Engineer: The surface this nanobody covers is a helix, the loop and strand after it, and the start of another helix, on a heavy-metal-associated domain-containing protein from a Planctomycetaceae bacterium.

The target sequence is: MRYVIAGLAACLFAGAVQAGDVTVKGVHLCCGKCVKGATAALEGAEGVSGLTIDKDAGSIVFQAESSEVAQNAIAELAKAGFAGRATLGEERIKLPKINVKKGTTSNEFAIKDVHLCCGGCVNGVKEALEDVEGISEVAGDMEKSVVTIKGDGVDVRKAVQALRKAGFNGTPDLGS

The starting nanobody is: EVQLVESGGGLVQAGGSLRLSCVASGITDDLDAMAWYRQPPGNERDWVATILRRKTMYADSVKGRFTVSRDNAKNTLYLQMNSLEPEDTATYYCWDMVHSIWGQGTLVTVSS

Folding the sequences together gives this model.
Amino acid sequence: MRYVIAGLAACLFAGAVQAGDVTVKGVHLCCGKCVKGATAALEGAEGVSGLTIDKDAGSIVFQAESSEVAQNAIAELAKAGFAGRATLGEERIKLPKINVKKGTTSNEFAIKDVHLCCGGCVNGVKEALEDVEGISEVAGDMEKSVVTIKGDGVDVRKAVQALRKAGFNGTPDLGS
Amino acid sequence: EVQLVESGGGLVQAGGSLRLSCVASGITDDLDAMAWYRQPPGNERDWVATILRRKTMYADSVKGRFTVSRDNAKNTLYLQMNSLEPEDTATYYCWDMVHSIWGQGTLVTVSS
């Protein structure tokens, strides 16, 4: 284990050291291209400092000047296709809302803006969706960052939630 | 195999300057996600600075005194340390986020 995590993560046990420490765990970071994508997503975030990524631990750590900065940074990661369990100090930071009505089902749809940098990402997506009822086919297009799902009555929100649990995010596209 | 080797550490008087180097070998891409850490004697590693493709970040304790930079042609990351204080005494390490590796460290001692 690299000591990078221990250095910044020690703030979680120090108590009153810095109220602005953000830790994001369970992020899918299987390769160096994932790291570059995650750093690029946060590079323009105002009020973010101390950004470090531990690829092997699947974690992203940074300091945020405010709760609003922290929320915006997590939204930028999500926009870039990364999901994780985020805390500001001990407070949970939620990922952006899945903008699909609860109960919506589809036999064929896409999830856009999923971080698919390598074969490991595509395999991770397929594994994440394995237990979602109704899915018969999952395909990943690394060039377009799109996951295509086919099946019978697939719950769209549950598919996105399954991806998030595996450290991916994406935007469902049901065909407008 | 990617390796990082720090150098440039040594003994310096308070108020002095030092430039650390971190030479990366086995890397075929730019040094786009690197960090400097330091470990004071008997303490945990502390974050010092991060350099991304287009942005640098610094710990509050070093802002205005330290500057991180890179020379991709030489696969080298630099840390210019000015106005050094005894509290800057530590072993300094570079960290490559893309390859998940540490350097071996270089010791900086700042005497009062």
């Amino acid at each position: 284990m690299r000591y990078v995590i221990a250095g910044l993560a020690a703030c979680l046990f120090a108590g009153a050291v810095q109220a602005g420490d953000v830790t994001v765990k369970g992020v899918h970071l299987c390769c160096g291209k994932c790291v570059k994508g995650a750093t690029a997503a946060l590079e323009g975030a105002e009020g973010v400092s101390g950004l470090t990524i531990d690829k092997d631990a699947g974690s992203i750590v940074f300091q945020a000047e405010s709760s609003e900065v922290a929320q915006n940074a997590i939204a930028e990661l999500a926009k870039a296709g990364f999901a994780g369990r985020a805390t500001l100090g001990e407070e949970r930071i939620k990922l952006p809302k899945i903008n699909v009505k609860k109960g919506t089902t589809s036999n064929e749809f896409a999830i856009k803006d999923v971080h698919l940098c390598c074969g490991g990402c595509v395999n991770g997506v397929k594994e994440a969706l394995e237990d979602v009822e109704g899915i018969s086919e999952v395909a990943g297009d690394m060039e377009k960052s799109v996951v295509t799902i086919k099946g019978d009555g697939v719950d769209v929100r549950k598919a996105v939630q399954a991806l998030r649990k595996a450290g991916f995010n994406g935007t469902p596209d049901l065909g407008s | 195999e990617v390796q990082l080797v720090e150098s440039g550490g040594g003994l310096v008087q308070a108020g002095g300057s030092l430039r650390l180097s971190c030479v990366a070998s086995g890397i075929t891409d730019d040094l786009d996600a690197m960090a400097w850490y330091r470990q004071p004697p008997g303490n945990e590693r502390d974050w010092v600075a991060t350099i991304l493709r287009r942005k640098t970040m610094y710990a509050d304790s070093v802002k205005g005194r330290f500057t991180v930079s890179r020379d991709n042609a030489k696969n080298t990351l630099y840390l210019q340390m000015n106005s050094l204080e005894p509290e800057d005494t530590a072993t300094y390490y570079c960290w490559d986020m893309v390859h998940s590796i540490w350097g071996q460290g270089t010791l900086v001692t700042v005497s009062s």

Numbering is sequential along each chain, with no antibody scheme. How does the binder sit?

Analyst: Nothing here is measured; the structures and all effects on binding are a model's predictions. The binder's CDR2 lies around the target's E43, its framework Y37 and W47 cover the target's strand from S49 to T52, and CDR1 reaches the target's K36. CDR3 spans the helix and the strand's far end. Each design is compared with its parent, the best so far.

Engineer: What does S100L do in CDR3?

Analyst: It is predicted to be strongly deleterious. The binder's S100 rests against the target's K55 and hydrogen-bonds to its D56. Leucine has no hydroxyl and brings a greasy group to a charged patch, which may be why the model cannot place this design reliably.

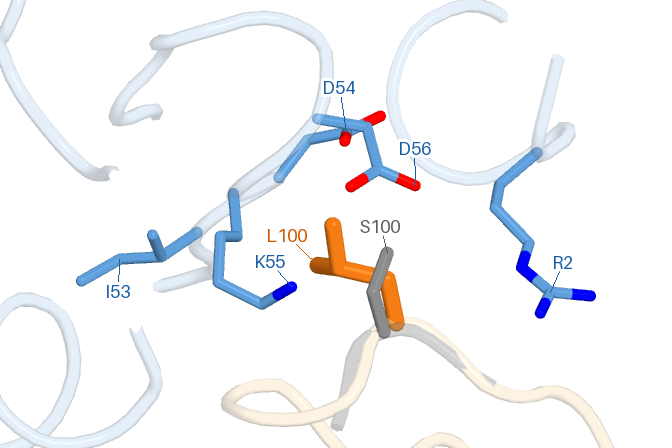
S100L laid onto the parent's pose near the target's K55 and D56, with the old side chain gray, the new one orange and target residues blue. In every panel, a dashed line is a polar contact in that particular model; the text goes by what most predictions agree on, which may be fewer bonds.

Engineer: And A33N/L52F, in CDR1 and CDR2?

Analyst: That design scores below the parent. Asparagine gains a hydrogen bond to the target's T39, which alanine only grazes, and phenylalanine adds the target's L51 to leucine's contacts with T39 and E43. But the backbone of binder residues 53 to 55 loses its hydrogen bonds to E43. The added bulk may displace the loop, though neither change is isolated.

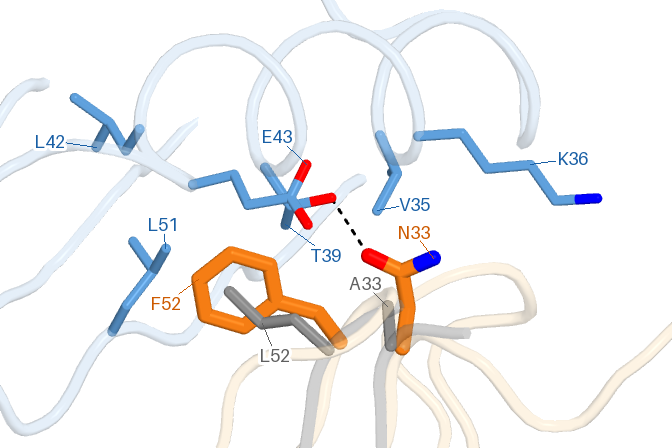
A33N/L52F beside the target's T39, E43 and L51.

Engineer: What about T50W/R53L, both in CDR2?

Analyst: Expect a large reduction in affinity. In the parent, T50 hydrogen-bonds to the backbone of the target's L51, and R53 uses its own backbone to bond to the target's E43. The variant has no dependable binding mode. Leucine retains a backbone NH, so crowding by tryptophan is the likelier cause, but that is an inference.

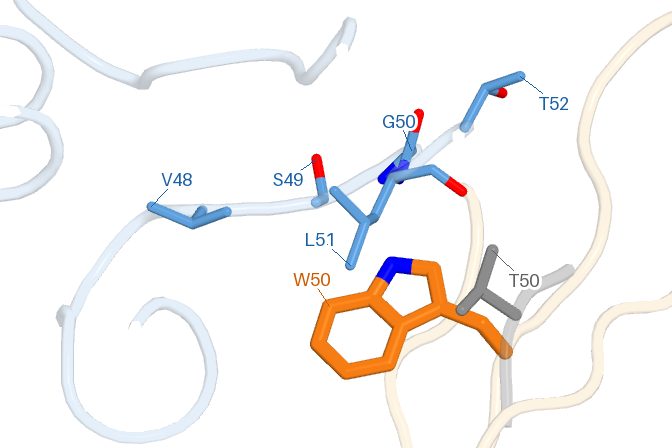
T50W beside the target's G50, L51 and T52.

Engineer: How does D29S/S100F fare, in CDR1 and CDR3?

Analyst: It is predicted to bind far worse. Serine cannot make the salt bridge from the binder's D29 to the target's K36, and phenylalanine cannot make S100's hydrogen bond to the target's D56. The placement becomes uncertain. This fits the S100L result, although D29S may contribute.

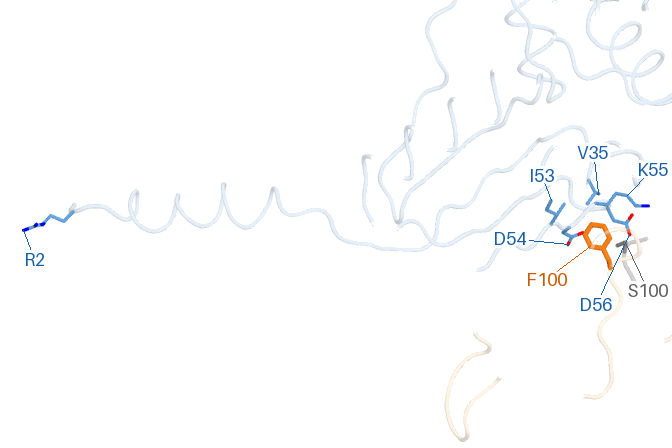
S100F near the target's D54, K55 and D56.

Engineer: What happens with K55R in the binder's CDR2?

Analyst: It is predicted to be beneficial, and this design becomes the parent. Lysine lies against the target's E43, bonds to it through its own backbone, and hydrogen-bonds to the backbone of the target's E43 and A45. Arginine keeps all that and also reaches the backbone of the target's V48. Its broad guanidinium group probably suits the carbonyls exposed where the helix ends.

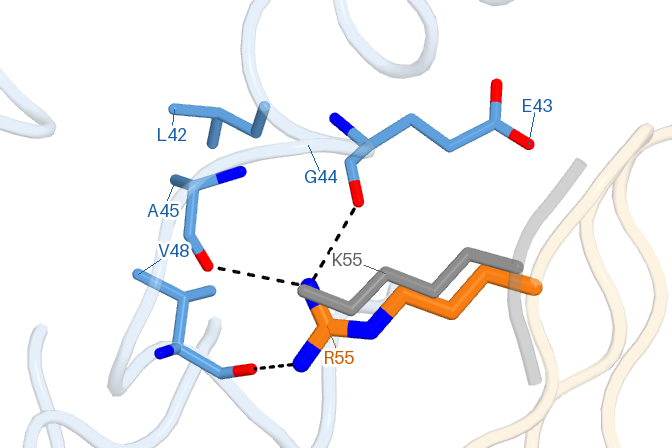
K55R with the target's E43, A45 and V48.

Engineer: And D29E in CDR1?

Analyst: The prediction is neutral, so the parent stays. Aspartate forms a salt bridge with the target's K36, while the longer glutamate only brushes it. That particular pairing seems to contribute little.

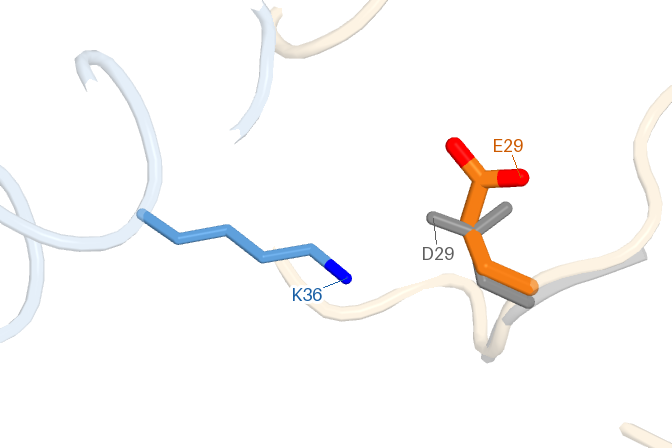
D29E next to the target's K36.

Engineer: What does H99Q do in CDR3?

Analyst: It scores level with the parent. Histidine and glutamine both make only glancing contact with the target's K55, so there is little to gain or lose.

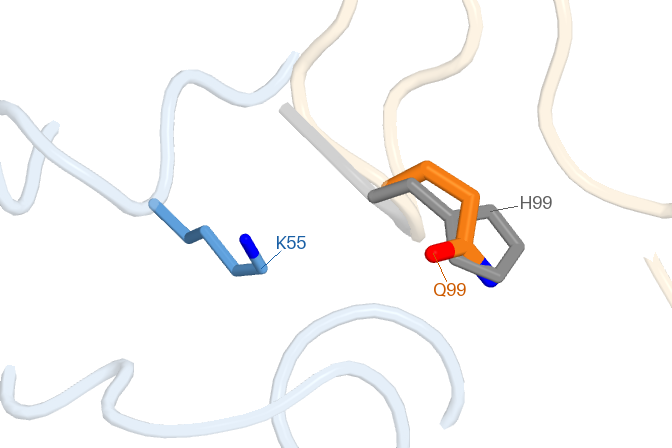
H99Q next to the target's K55.

Engineer: How about T50G/M97L, in CDR2 and CDR3?

Analyst: Together they are expected to reduce affinity sharply, and the model finds no reliable complex. Glycine removes the binder side chain that bonds to the backbone of the target's L51. Leucine puts a branched group where the flexible M97 fits against the target's T52 and I53. Both changes face the same strand, and either could be responsible.

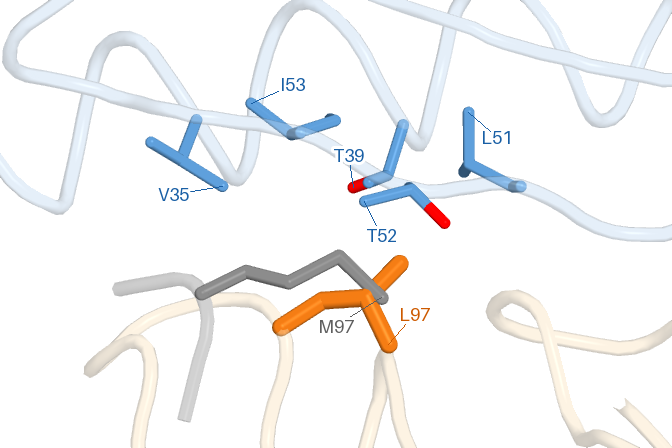
M97L near the target's L51, T52 and I53.

Engineer: And R55F in the binder's CDR2?

Analyst: It scores far below the parent, with no trustworthy placement. A phenyl ring cannot donate arginine's hydrogen bonds to the backbone of the target's E43, A45 and V48. With lysine workable and arginine preferred, the site appears to want a long, positively charged donor.

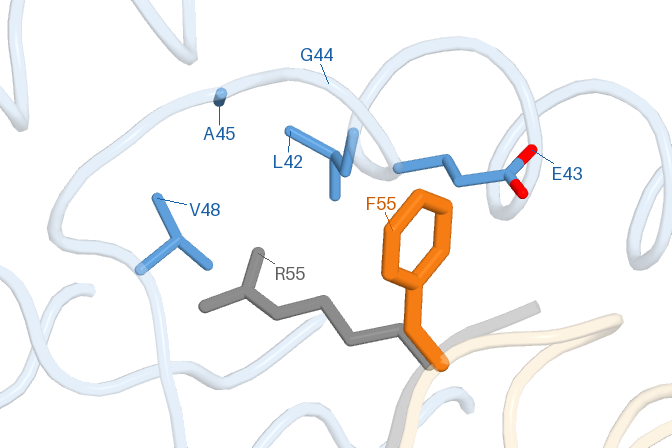
R55F with the target's E43, A45 and V48.

Engineer: What does T50S do in the same loop?

Analyst: It is predicted to bind much worse. Serine keeps the hydrogen bond to the backbone of the target's L51, yet the binder's R55 no longer lies against the target's E43 or bonds to it through its own backbone. Threonine's methyl group may help hold CDR2 in position. Evidently a hydroxyl alone is not enough.

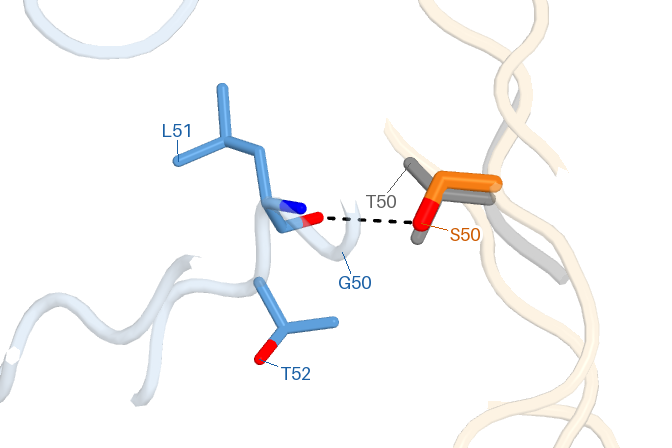
T50S beside the target's G50, L51 and T52.

Engineer: What about L52V/R54K, also in CDR2?

Analyst: The pair is predicted to be deleterious. Valine keeps contact with the target's T39 and gains L51, but loses leucine's contact with E43. Lysine preserves the backbone bond from position 54 to E43. Elsewhere, the binder's R55 loses its own backbone bond to E43 and gains a bond to the backbone of the target's L42, while the binder's D32 meets the target's K36 in a salt bridge. A looser hold on E43 may outweigh those gains, but the changes cannot be separated.

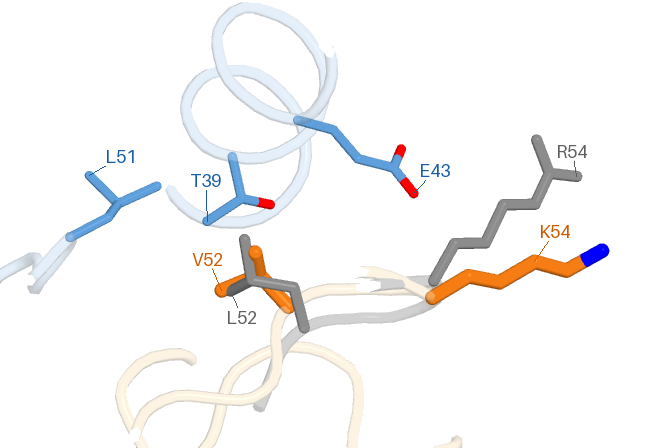
L52V/R54K with the target's T39, E43 and L51.

Engineer: And V98L in CDR3?

Analyst: Predicted affinity is essentially unchanged. Valine sits against the target's G32 and K36, and leucine extends that to V35. The helix face seems to accept either aliphatic side chain without rewarding the larger one.

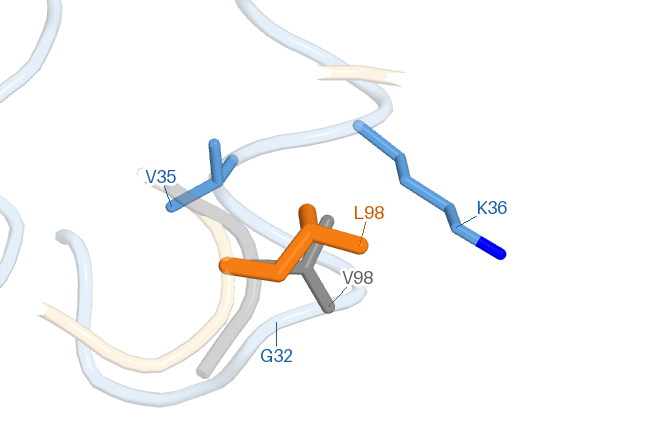
V98L against the target's G32, V35 and K36.

Engineer: How does A35N fare, at the end of CDR1?

Analyst: It is expected to enhance affinity, and it is carried forward. Alanine hardly reaches the target's T52. Asparagine lies against it and hydrogen-bonds to both T52 and the backbone of the target's L51, probably satisfying polar groups along the strand's edge. The binder's L52 also gains contact with L51, and its S100 trades its earlier contacts for bonds to the backbone of the target's K55 and D56.

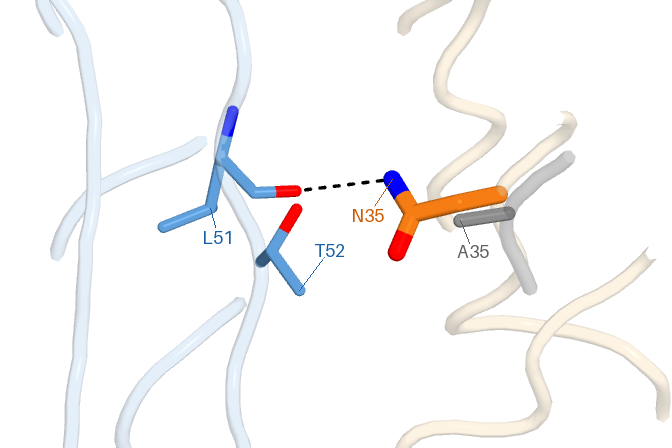
A35N beside the target's L51 and T52.

Engineer: What do R53V/R54N do in CDR2?

Analyst: This design scores above the parent and replaces it. Both positions still bond to the target's E43 through their backbone, so the arginine side chains are not needed for that. The binder's D32 gains a salt bridge to the target's K36, while its S100 loses the bond to the backbone of the target's D56. These contacts do not clearly explain the gain, and neither change can take the credit alone.

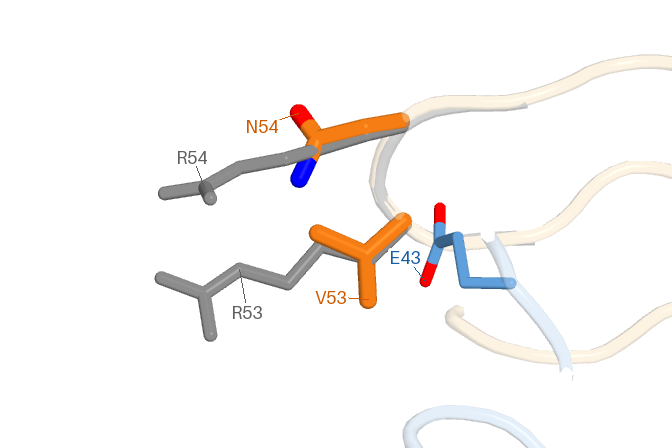
R53V/R54N near the target's E43, with the old binder laid onto the new pose.

Engineer: And M97P in CDR3?

Analyst: The predicted effect is severely deleterious, and the model cannot settle on a binding mode. Proline lacks methionine's reach toward the target's T52 and I53. It also removes a backbone NH and constrains the loop, so lost packing and a distorted CDR3 are both plausible causes.

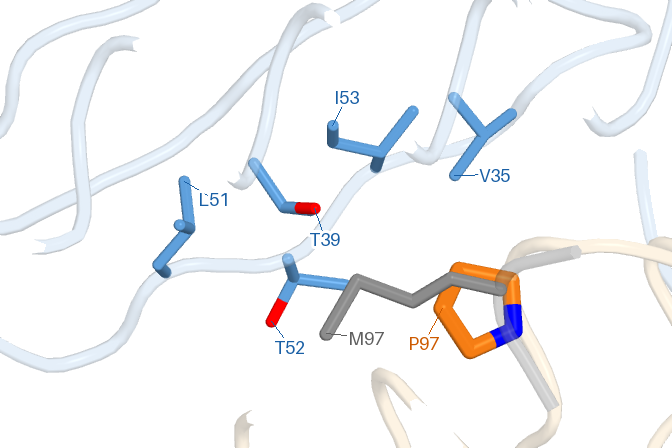
M97P laid onto the parent's pose near the target's T52 and I53.

Engineer: What about H99R in that loop?

Analyst: It is predicted to bind about as well as the parent. Neither histidine nor arginine makes lasting contact with the target here, consistent with the tolerance for glutamine earlier.

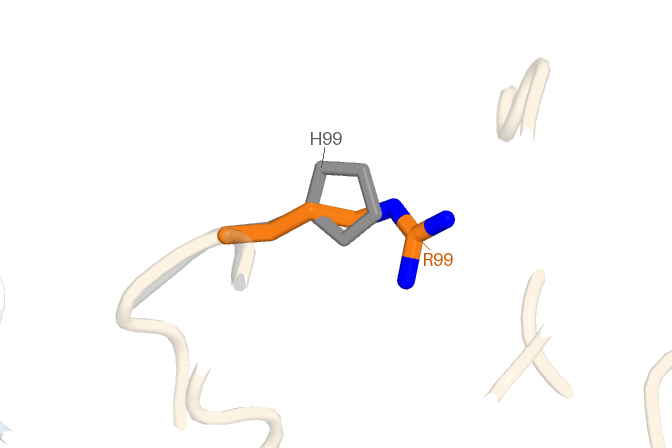
H99R, with the old binder laid onto the new pose and no target residue close enough to draw.

Engineer: How does T28D do in CDR1?

Analyst: It is predicted to be neutral. Neither threonine nor aspartate engages the target consistently, so the added charge has no evident partner.

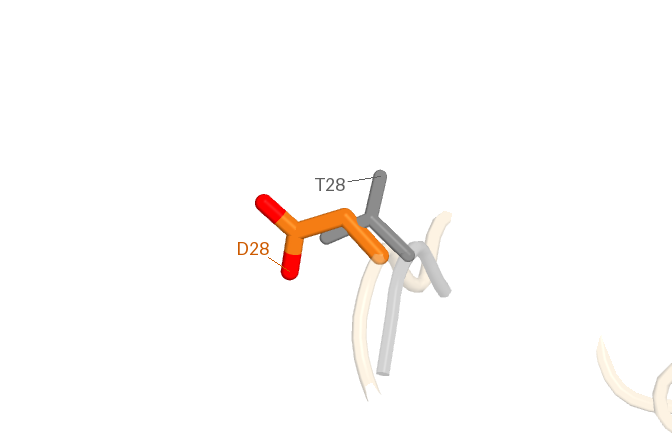
T28D, with no target residue close enough to draw.

Engineer: And D32A, also in CDR1?

Analyst: It scores about the same, and the parent is kept. Alanine replaces the salt bridge to the target's K36 with simple contact, and the binder's N35 loses its packing against the target's T52. The bridge therefore seems dispensable, which makes it a doubtful explanation for the gain with R53V/R54N.

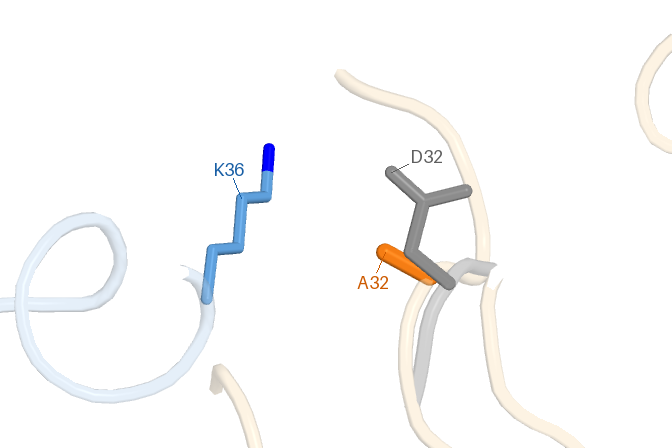
D32A next to the target's K36.

Engineer: Which design comes out best overall?

Analyst: The one carrying A35N/R53V/R54N/K55R. It is predicted to bind far better than the start, with a confidently modelled interface that also has the binder's W95 bonding to the backbone of the target's I53 and lying against its D54.

Its sequence is: EVQLVESGGGLVQAGGSLRLSCVASGITDDLDAMNWYRQPPGNERDWVATILVNRTMYADSVKGRFTVSRDNAKNTLYLQMNSLEPEDTATYYCWDMVHSIWGQGTLVTVSS

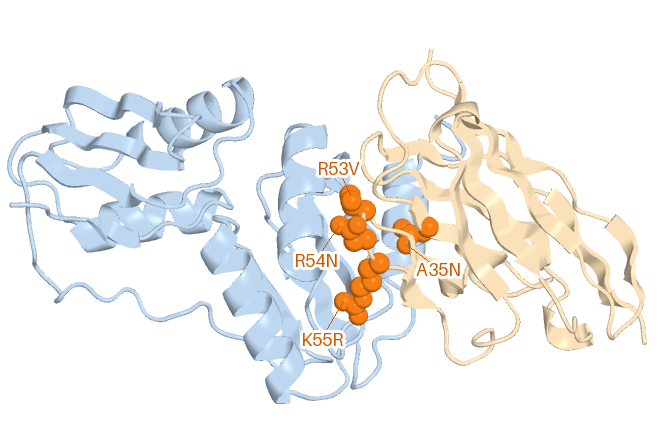
The whole final complex, with the target pale blue, the binder pale orange and the side chains that differ from the start as orange spheres.

Engineer: So what does this target want from a binder?

Analyst: The predictions favor hydrogen bonds to its exposed backbone and a steady hold on its E43. At the end of the target's helix, that means arginine at binder position 55, with the backbone of 53 to 55 bonded to E43. Valine and asparagine together suit 53 and 54. Leucine is the best-supported choice at 52, although its alternatives appear only alongside other changes.

Along the target's strand, they favor asparagine at binder position 35, threonine at 50 and methionine at 97, with the unvaried framework Y37 and W47 alongside. Near the target's K55 and D56, they favor small, polar serine at binder position 100. The binder's 98 accepts valine or leucine, its 28 and 99 tolerate the changes tried, and neither salt bridge to the target's K36 looks essential individually.

They disfavor large hydrophobic side chains at binder positions 55 and 100, proline at 97, and even the small step from threonine to serine at 50. Added contacts are not expected to help when they come at the cost of CDR2's backbone bonds to the target's E43.